# A minibinder against a CheY-like receiver domain

The target is the CheY-like receiver domain of a response regulator protein from Phenylobacterium.

Target sequence: MSPPLAEVPQLIAVIEDDRAVLDALEFALETQGYAVCAFEGGRQALSSGSIDEADCLVIDYAMPDIDGIALLQALRQRGLTCPAIIIASTPTPQCRKGAAALHAQLLEKPLMQDVLGERIRQVLAPR

The site combines a helical face, running from Ala20 to Gln32, with loops carrying Asp18 and the stretch from Lys109 to Asp114. The binder is a 90-residue helical miniprotein.

Starting binder sequence: QDELEILEKEFWRLMELVKEIKKSFKKDKKSPSEEEIKELLKNAISLYITLYQMLKDDDPVSEEELEELLEEFFKNFEKFEKKVKEYLKQ

Co-folded model of the target and the binder:
Amino acid sequence: MSPPLAEVPQLIAVIEDDRAVLDALEFALETQGYAVCAFEGGRQALSSGSIDEADCLVIDYAMPDIDGIALLQALRQRGLTCPAIIIASTPTPQCRKGAAALHAQLLEKPLMQDVLGERIRQVLAPR
Amino acid sequence: QDELEILEKEFWRLMELVKEIKKSFKKDKKSPSEEEIKELLKNAISLYITLYQMLKDDDPVSEEELEELLEEFFKNFEKFEKKVKEYLKQ
Repeated sequence: MSPPLAEVPQLIAVIEDDRAVLDALEFALETQGYAVCAFEGGRQALSSGSIDEADCLVIDYAMPDIDGIALLQALRQRGLTCPAIIIASTPTPQCRKGAAALHAQLLEKPLMQDVLGERIRQVLAPR
Repeated sequence: QDELEILEKEFWRLMELVKEIKKSFKKDKKSPSEEEIKELLKNAISLYITLYQMLKDDDPVSEEELEELLEEFFKNFEKFEKKVKEYLKQ
């Protein structure tokens, strides 16, 4: 069963507290053919039911309300199992361990070229 | 700071150009010009996000790296803008 390729674009949830970055990420992914649900922070993402429909999560690590690893852990406990990509500037060993424990991909800033788009395609590729 | 403000203005111009070119990309068929414009667009957005975060975080990243990325952004944007304008003239 492979419904994502039929009629509906795959939905990427982007969680980033900086609106300018969030808008740029949303724009980038939409130009690549994805639907995007955008959240300005971890608490907004946690309070939303729409994130449950995401096919992939893109989460900025450094957010003032809740860091990206803690957010992903909470979403996993809530039942979300879709692939996740954590974006971090200088990931600490704790961040790396957390991402690995949650089976999330880790991308280090700066994001050169289309690294994010390539990783999203990779985690969403059919088997 | 002034660099961040300039960068934000350039990104706004990028978004306006994309709105115009999206209307022209209809037709079903991809062309080499469309593919080149899309690649330049992806590069511009990626560079913008990286530069914006480096400048916004006030993180002491290598000043040499910052200057190199800024130069790359503006060179890539100049190419993008030129290609978009050429495409729209057709």

All structures and binding effects described here are computed predictions, and none has been measured. Each mutant carries one mutation in the binder and is compared with the parent, the best design so far. The starting design cannot be placed on the target with confidence.

## Helices 2 and 3 of the binder

The mutant p.Phe77Tyr, in helix 3, is predicted to bind about as well as the parent. It adds a hydroxyl to an aromatic ring, but neither version has a reliable pose, and the parent stays.

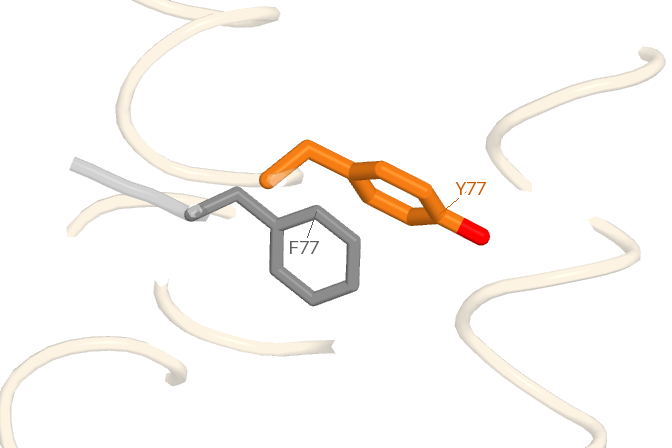
Close-up of p.Phe77Tyr, with no target residue near enough to draw; in these views the old side chain is gray, the new one orange and target residues blue. Dashes in these pictures mark polar contacts in a single prediction; the discussion ignores those that don't recur across predictions.

With p.Asn43Phe, in helix 2, the design is predicted to bind worse. A small amide becomes a large hydrophobic ring, but with both placements uncertain, no contact explains the loss.

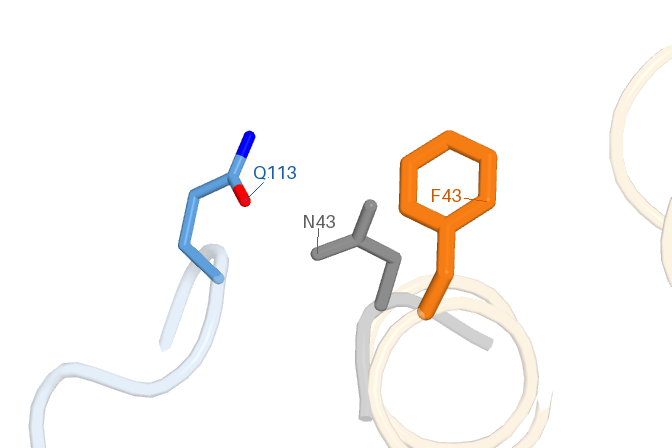
The p.Asn43Phe mutation beside target Gln113.

Also in helix 2, p.Tyr52Ile is predicted to bind worse. The branched aliphatic side chain lacks tyrosine's flat ring and hydroxyl, though without a trustworthy pose neither can be tied to the result.

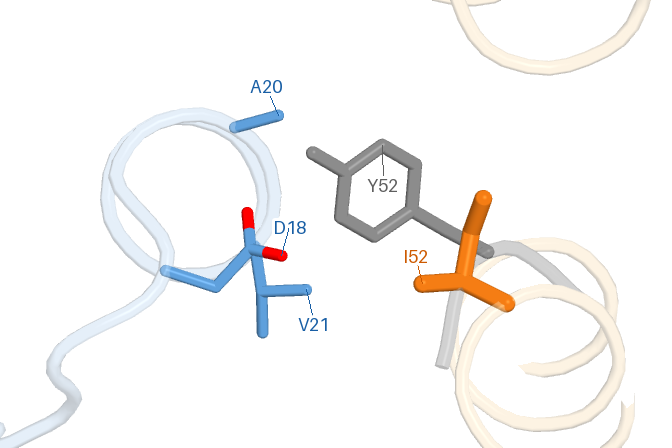
The p.Tyr52Ile mutation with target Asp18, Ala20 and Val21.

Back in helix 3, p.Leu69Phe gives a mutant predicted to bind worse. The larger ring might fit poorly among the binder's helices, but that is a guess, since neither design docks convincingly.

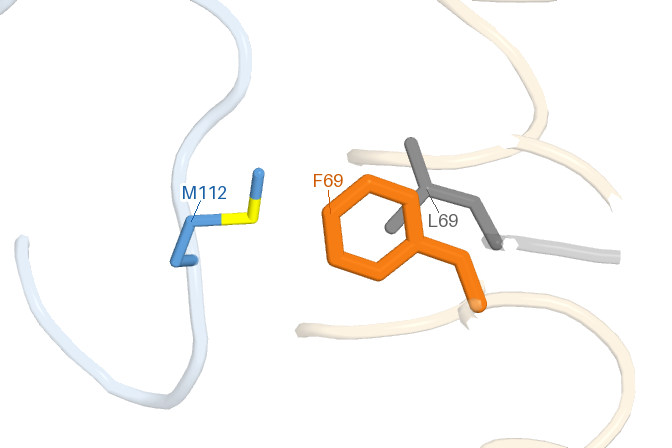
The p.Leu69Phe mutation near target Met112.

The helix 2 mutation p.Lys42Ser leaves predicted binding essentially unchanged. It removes a positive charge while the pose remains unresolved, so it says little about what this position needs in a docked binder.

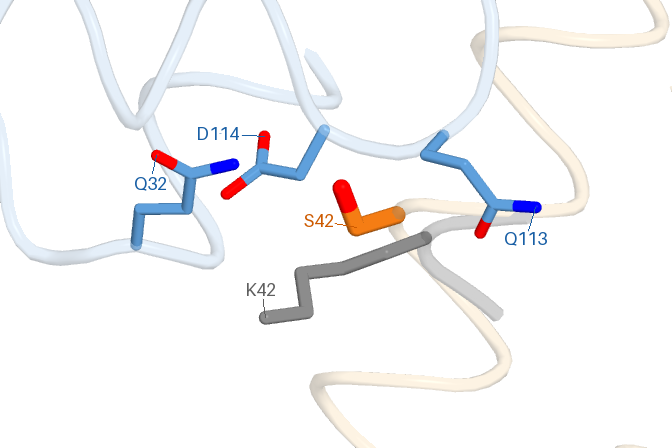
The p.Lys42Ser mutation with target Gln32, Gln113 and Asp114.

On the same helix, p.Tyr48Arg is predicted to bind worse. An aromatic ring gives way to a flexible, charged chain, again without dependable contacts to interpret. The starting design remains the parent.

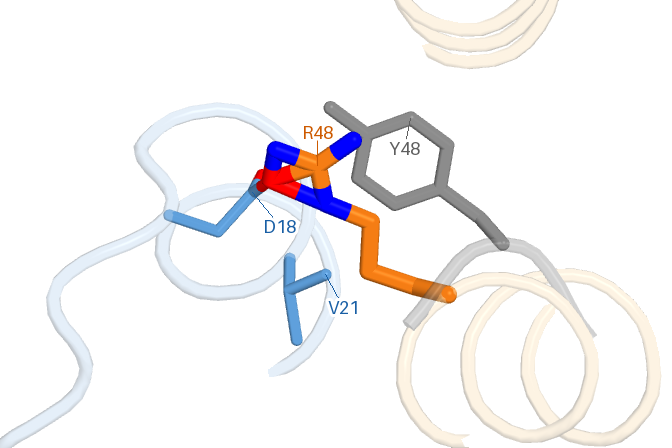
The p.Tyr48Arg mutation with target Asp18 and Val21, the old binder laid onto the new pose.

## Around target Phe27, Lys109 and Asp114

The helix 1 mutant p.Met15Lys is predicted to bind far better and becomes the parent. The binder now has a credible pose, in which Lys15 forms a salt bridge with target Asp23 and rests against target Phe27. Lysine suits both neighbors, with its charged tip and hydrocarbon stem. Because the methionine version has no pose to compare, however, the gain could come from removing methionine as much as from these contacts.

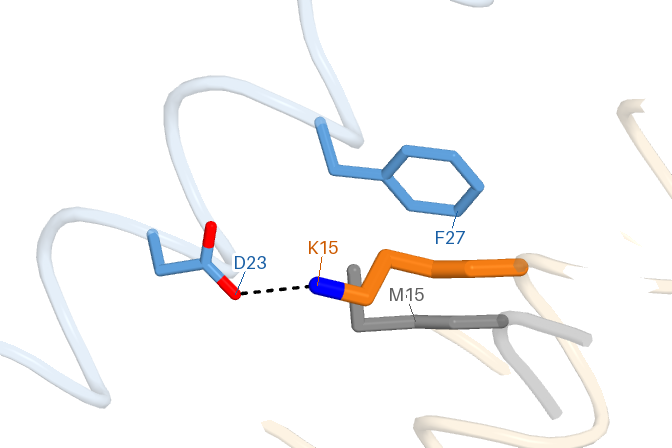
The p.Met15Lys mutation with target Asp23 and Phe27.

In helix 2, p.Gln53Pro is predicted to bind worse and is dropped. Gln53 lies against target Val21 and Lys109, whereas proline only grazes Val21. Binder Tyr52 gains contact with target Asp18, but binder Phe11 leaves target Phe27 and binder Ser46 leaves target Gln113. Proline has little reach and no backbone NH, so it probably both shortens the contact and distorts the helix.

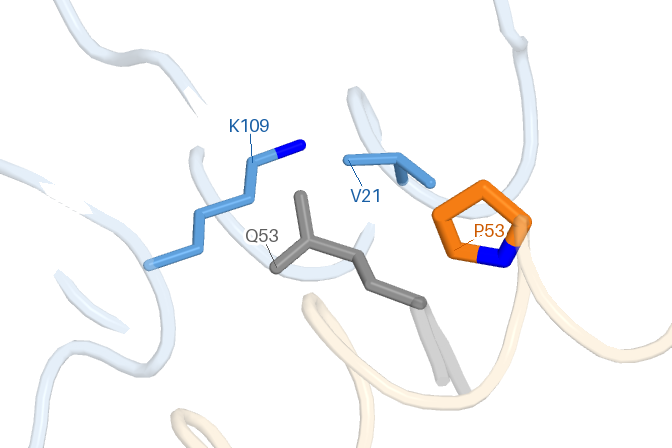
The p.Gln53Pro mutation with target Val21 and Lys109.

The mutant p.Lys42Tyr is also predicted to bind worse. In this parent, Lys42 touches target Gln32 and forms a salt bridge with Asp114, despite the positive Arg121 nearby. Tyrosine contacts Gln32 and Asp114 and hydrogen-bonds to Thr31, but cannot pair charges. Binder Asn43, Ile45 and Ser46 find new contacts, while Phe11 loses target Phe27 and Ser46 loses target Gln113. The additions apparently do not repay the lost salt bridge and shifted packing.

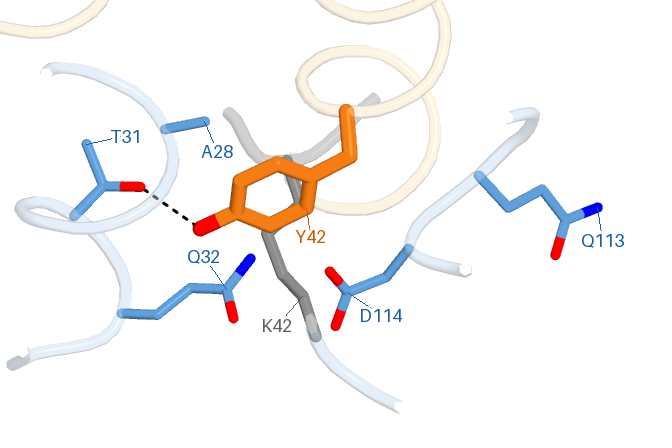
The p.Lys42Tyr mutation with target Ala28, Thr31, Gln32, Gln113 and Asp114.

## The target's helical face

With p.Lys15Pro, the mutant is predicted to bind much like the parent, which keeps its lysine. Proline still touches target Phe27 but gives up the salt bridge to Asp23. Binder Trp12 now meets target Asp23 and Ala24, and binder Leu14 settles on Phe27, while binder Phe11 loses Ala24. The salt bridge therefore seems dispensable, perhaps because neighboring residues make up for it.

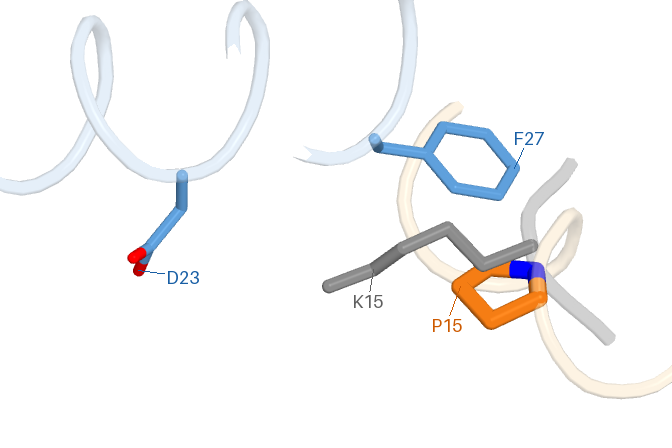
The p.Lys15Pro mutation with target Asp23 and Phe27.

One turn earlier in helix 1, p.Phe11Thr is predicted to bind far worse. Phe11 covers target Ala24 and Phe27, while threonine makes no lasting contact with the target. New contacts from binder Leu41 to Phe27 and from binder Tyr52 to target Asp18 do not rescue it. This nonpolar patch appears to need a large hydrophobic partner.

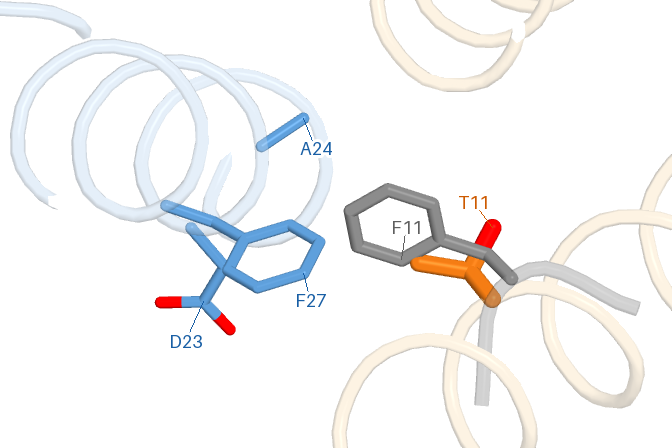
The p.Phe11Thr mutation with target Asp23, Ala24 and Phe27.

For p.Tyr52Gly, the prediction is far worse binding. Tyr52 lies over target Ala20 and Val21, and with glycine the binder no longer has a reliable pose. Glycine leaves these small hydrophobic residues uncovered and tends to loosen helices. Since isoleucine also fares worse in the starting design, tyrosine's shape or hydroxyl may matter beyond simple hydrophobicity.

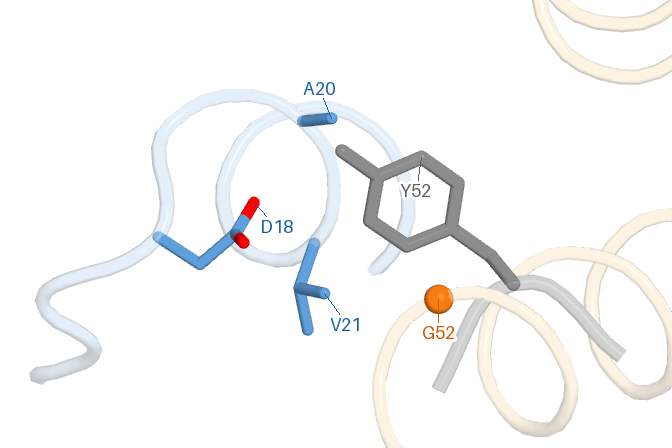
The p.Tyr52Gly mutation with target Asp18, Ala20 and Val21.

## Opposite target Asp114 and Phe27

The charge reversal p.Lys42Glu is predicted to bind worse. Glutamate keeps the contact with target Gln32, but replaces the salt bridge to Asp114 with two neighboring negative charges, and binder Phe11 again loses target Phe27. Together with the tyrosine mutant, this suggests that a positive charge helps here once the binder is docked, even with target Arg121 close by.

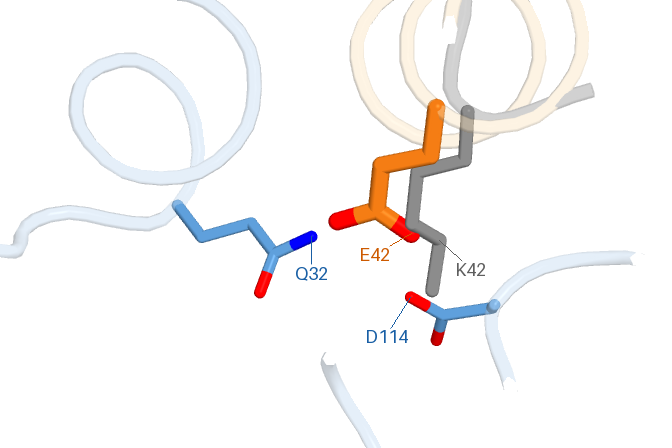
The p.Lys42Glu mutation with target Gln32 and Asp114.

In helix 1, p.Leu14Phe is predicted to bind far worse. Leu14 only brushes target Phe27, and phenylalanine makes fuller contact with it, so the contacts do not explain the result. The rigid ring may crowd the interface or the binder's own core. A new contact is not necessarily a gain.

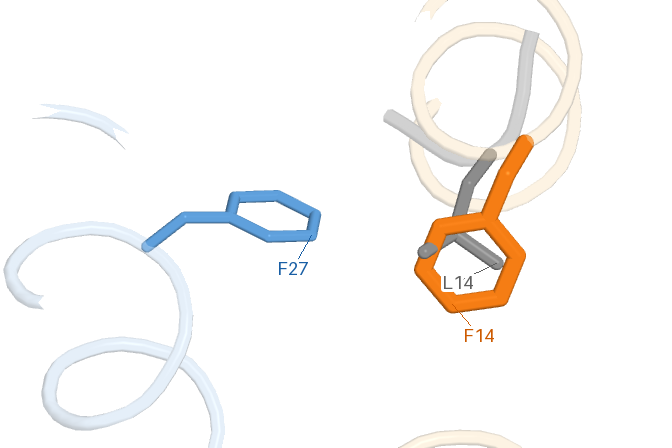
The p.Leu14Phe mutation beside target Phe27.

One turn further along, p.Val18Gly is predicted to bind far better and becomes the parent, keeping Lys15. Binder Val18 presses on target Phe27, which glycine hardly reaches. Meanwhile helix 2 gains contacts: binder Ile45 with target Thr31, Tyr52 with target Asp18, and Gln53 with target Pro110. Removing the branched side chain plausibly lets the binder seat more fully, outweighing glycine's usual cost in a helix.

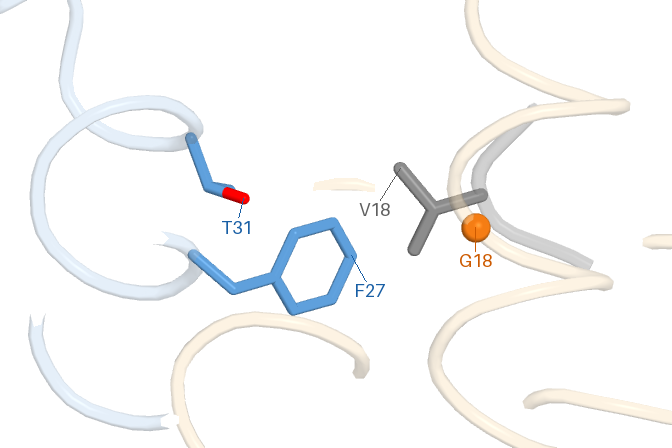
The p.Val18Gly mutation with target Phe27 and Thr31.

## Along helix 2

The mutant p.Leu55Arg is predicted to bind far worse and is set aside. Neither side chain makes steady contact with the target. Binder Asp57 gains a salt bridge to target Lys109, while binder Tyr52 loses its hydrogen bond and packing with target Asp18. The effect is probably indirect: leucine may support the binder's fold where a charged residue fits badly.

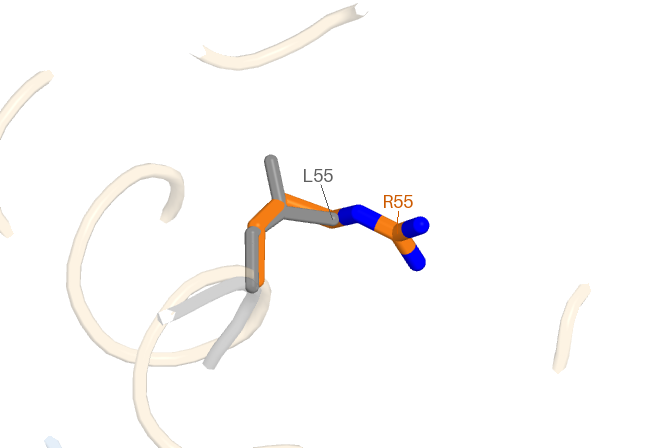
Close-up of p.Leu55Arg, with no target residue near enough to draw.

Predicted binding is about the same for p.Ile45Leu, so isoleucine stays. Both isomers sit on target Phe27 and Ala28, but leucine misses Thr31. Binder Phe11 gains target Asp23, binder Lys19 gains Phe27, and binder Lys56 forms a salt bridge with target Asp18 as Tyr52 lets go of it. These exchanges seem to balance, and they suggest that losing the link from Tyr52 to Asp18 need not be costly in itself.

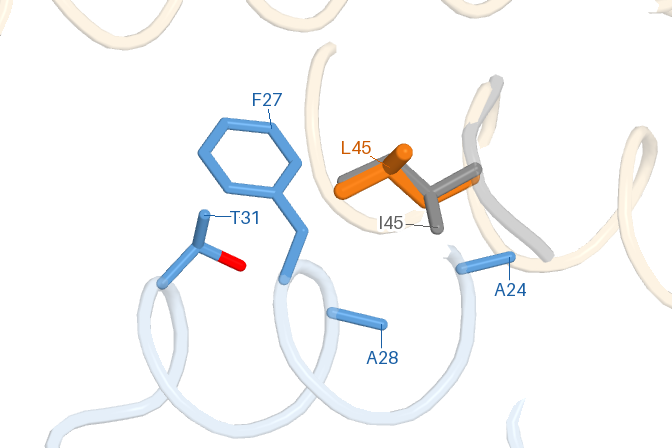
The p.Ile45Leu mutation with target Ala24, Phe27, Ala28 and Thr31.

## The whole interface

The best design carries p.Met15Lys and p.Val18Gly. It has a confidently modelled interface and is predicted to bind far better than the start.

Final binder sequence: QDELEILEKEFWRLKELGKEIKKSFKKDKKSPSEEEIKELLKNAISLYITLYQMLKDDDPVSEEELEELLEEFFKNFEKFEKKVKEYLKQ

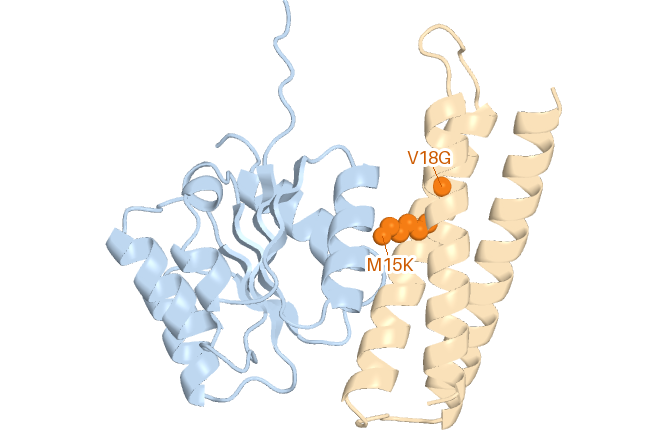
The final complex, with the target pale blue, the binder pale orange and side chains that differ from the start as orange spheres.

The predictions favor hydrophobic cover over the target's helical face. Binder Phe11 supplies a large ring for Ala24 and Phe27, and Tyr52 covers Ala20 and Val21 while hydrogen-bonding to Asp18. Position 45 accepts isoleucine or leucine against Phe27 and Ala28. Binder Leu41, Tyr48 and Ile49 complete this surface.

Along the target's loop, the predictions favor a positive side chain at binder position 42, facing Asp114, and glutamine over proline at 53, beside Lys109 and Pro110. Binder Thr50 and Gln53 hydrogen-bond to the backbone of target Leu111, and Ser46 to that of Gln113, while Met54 rests on Pro110. Of these loop partners, only positions 42 and 53 are tested by mutation.

Around target Phe27, the predictions favor leaving room, with glycine over valine at binder position 18 and leucine over phenylalanine at 14. Position 15 does as well with proline as with lysine, and Lys15 in the final model touches Phe27 without its earlier salt bridge. The changes they disfavor include shrinking the aromatics at 11 and 52, placing an acid opposite Asp114, putting proline in helix 2 at 53, and replacing Leu55 with arginine, even though that position makes no steady contact with the target.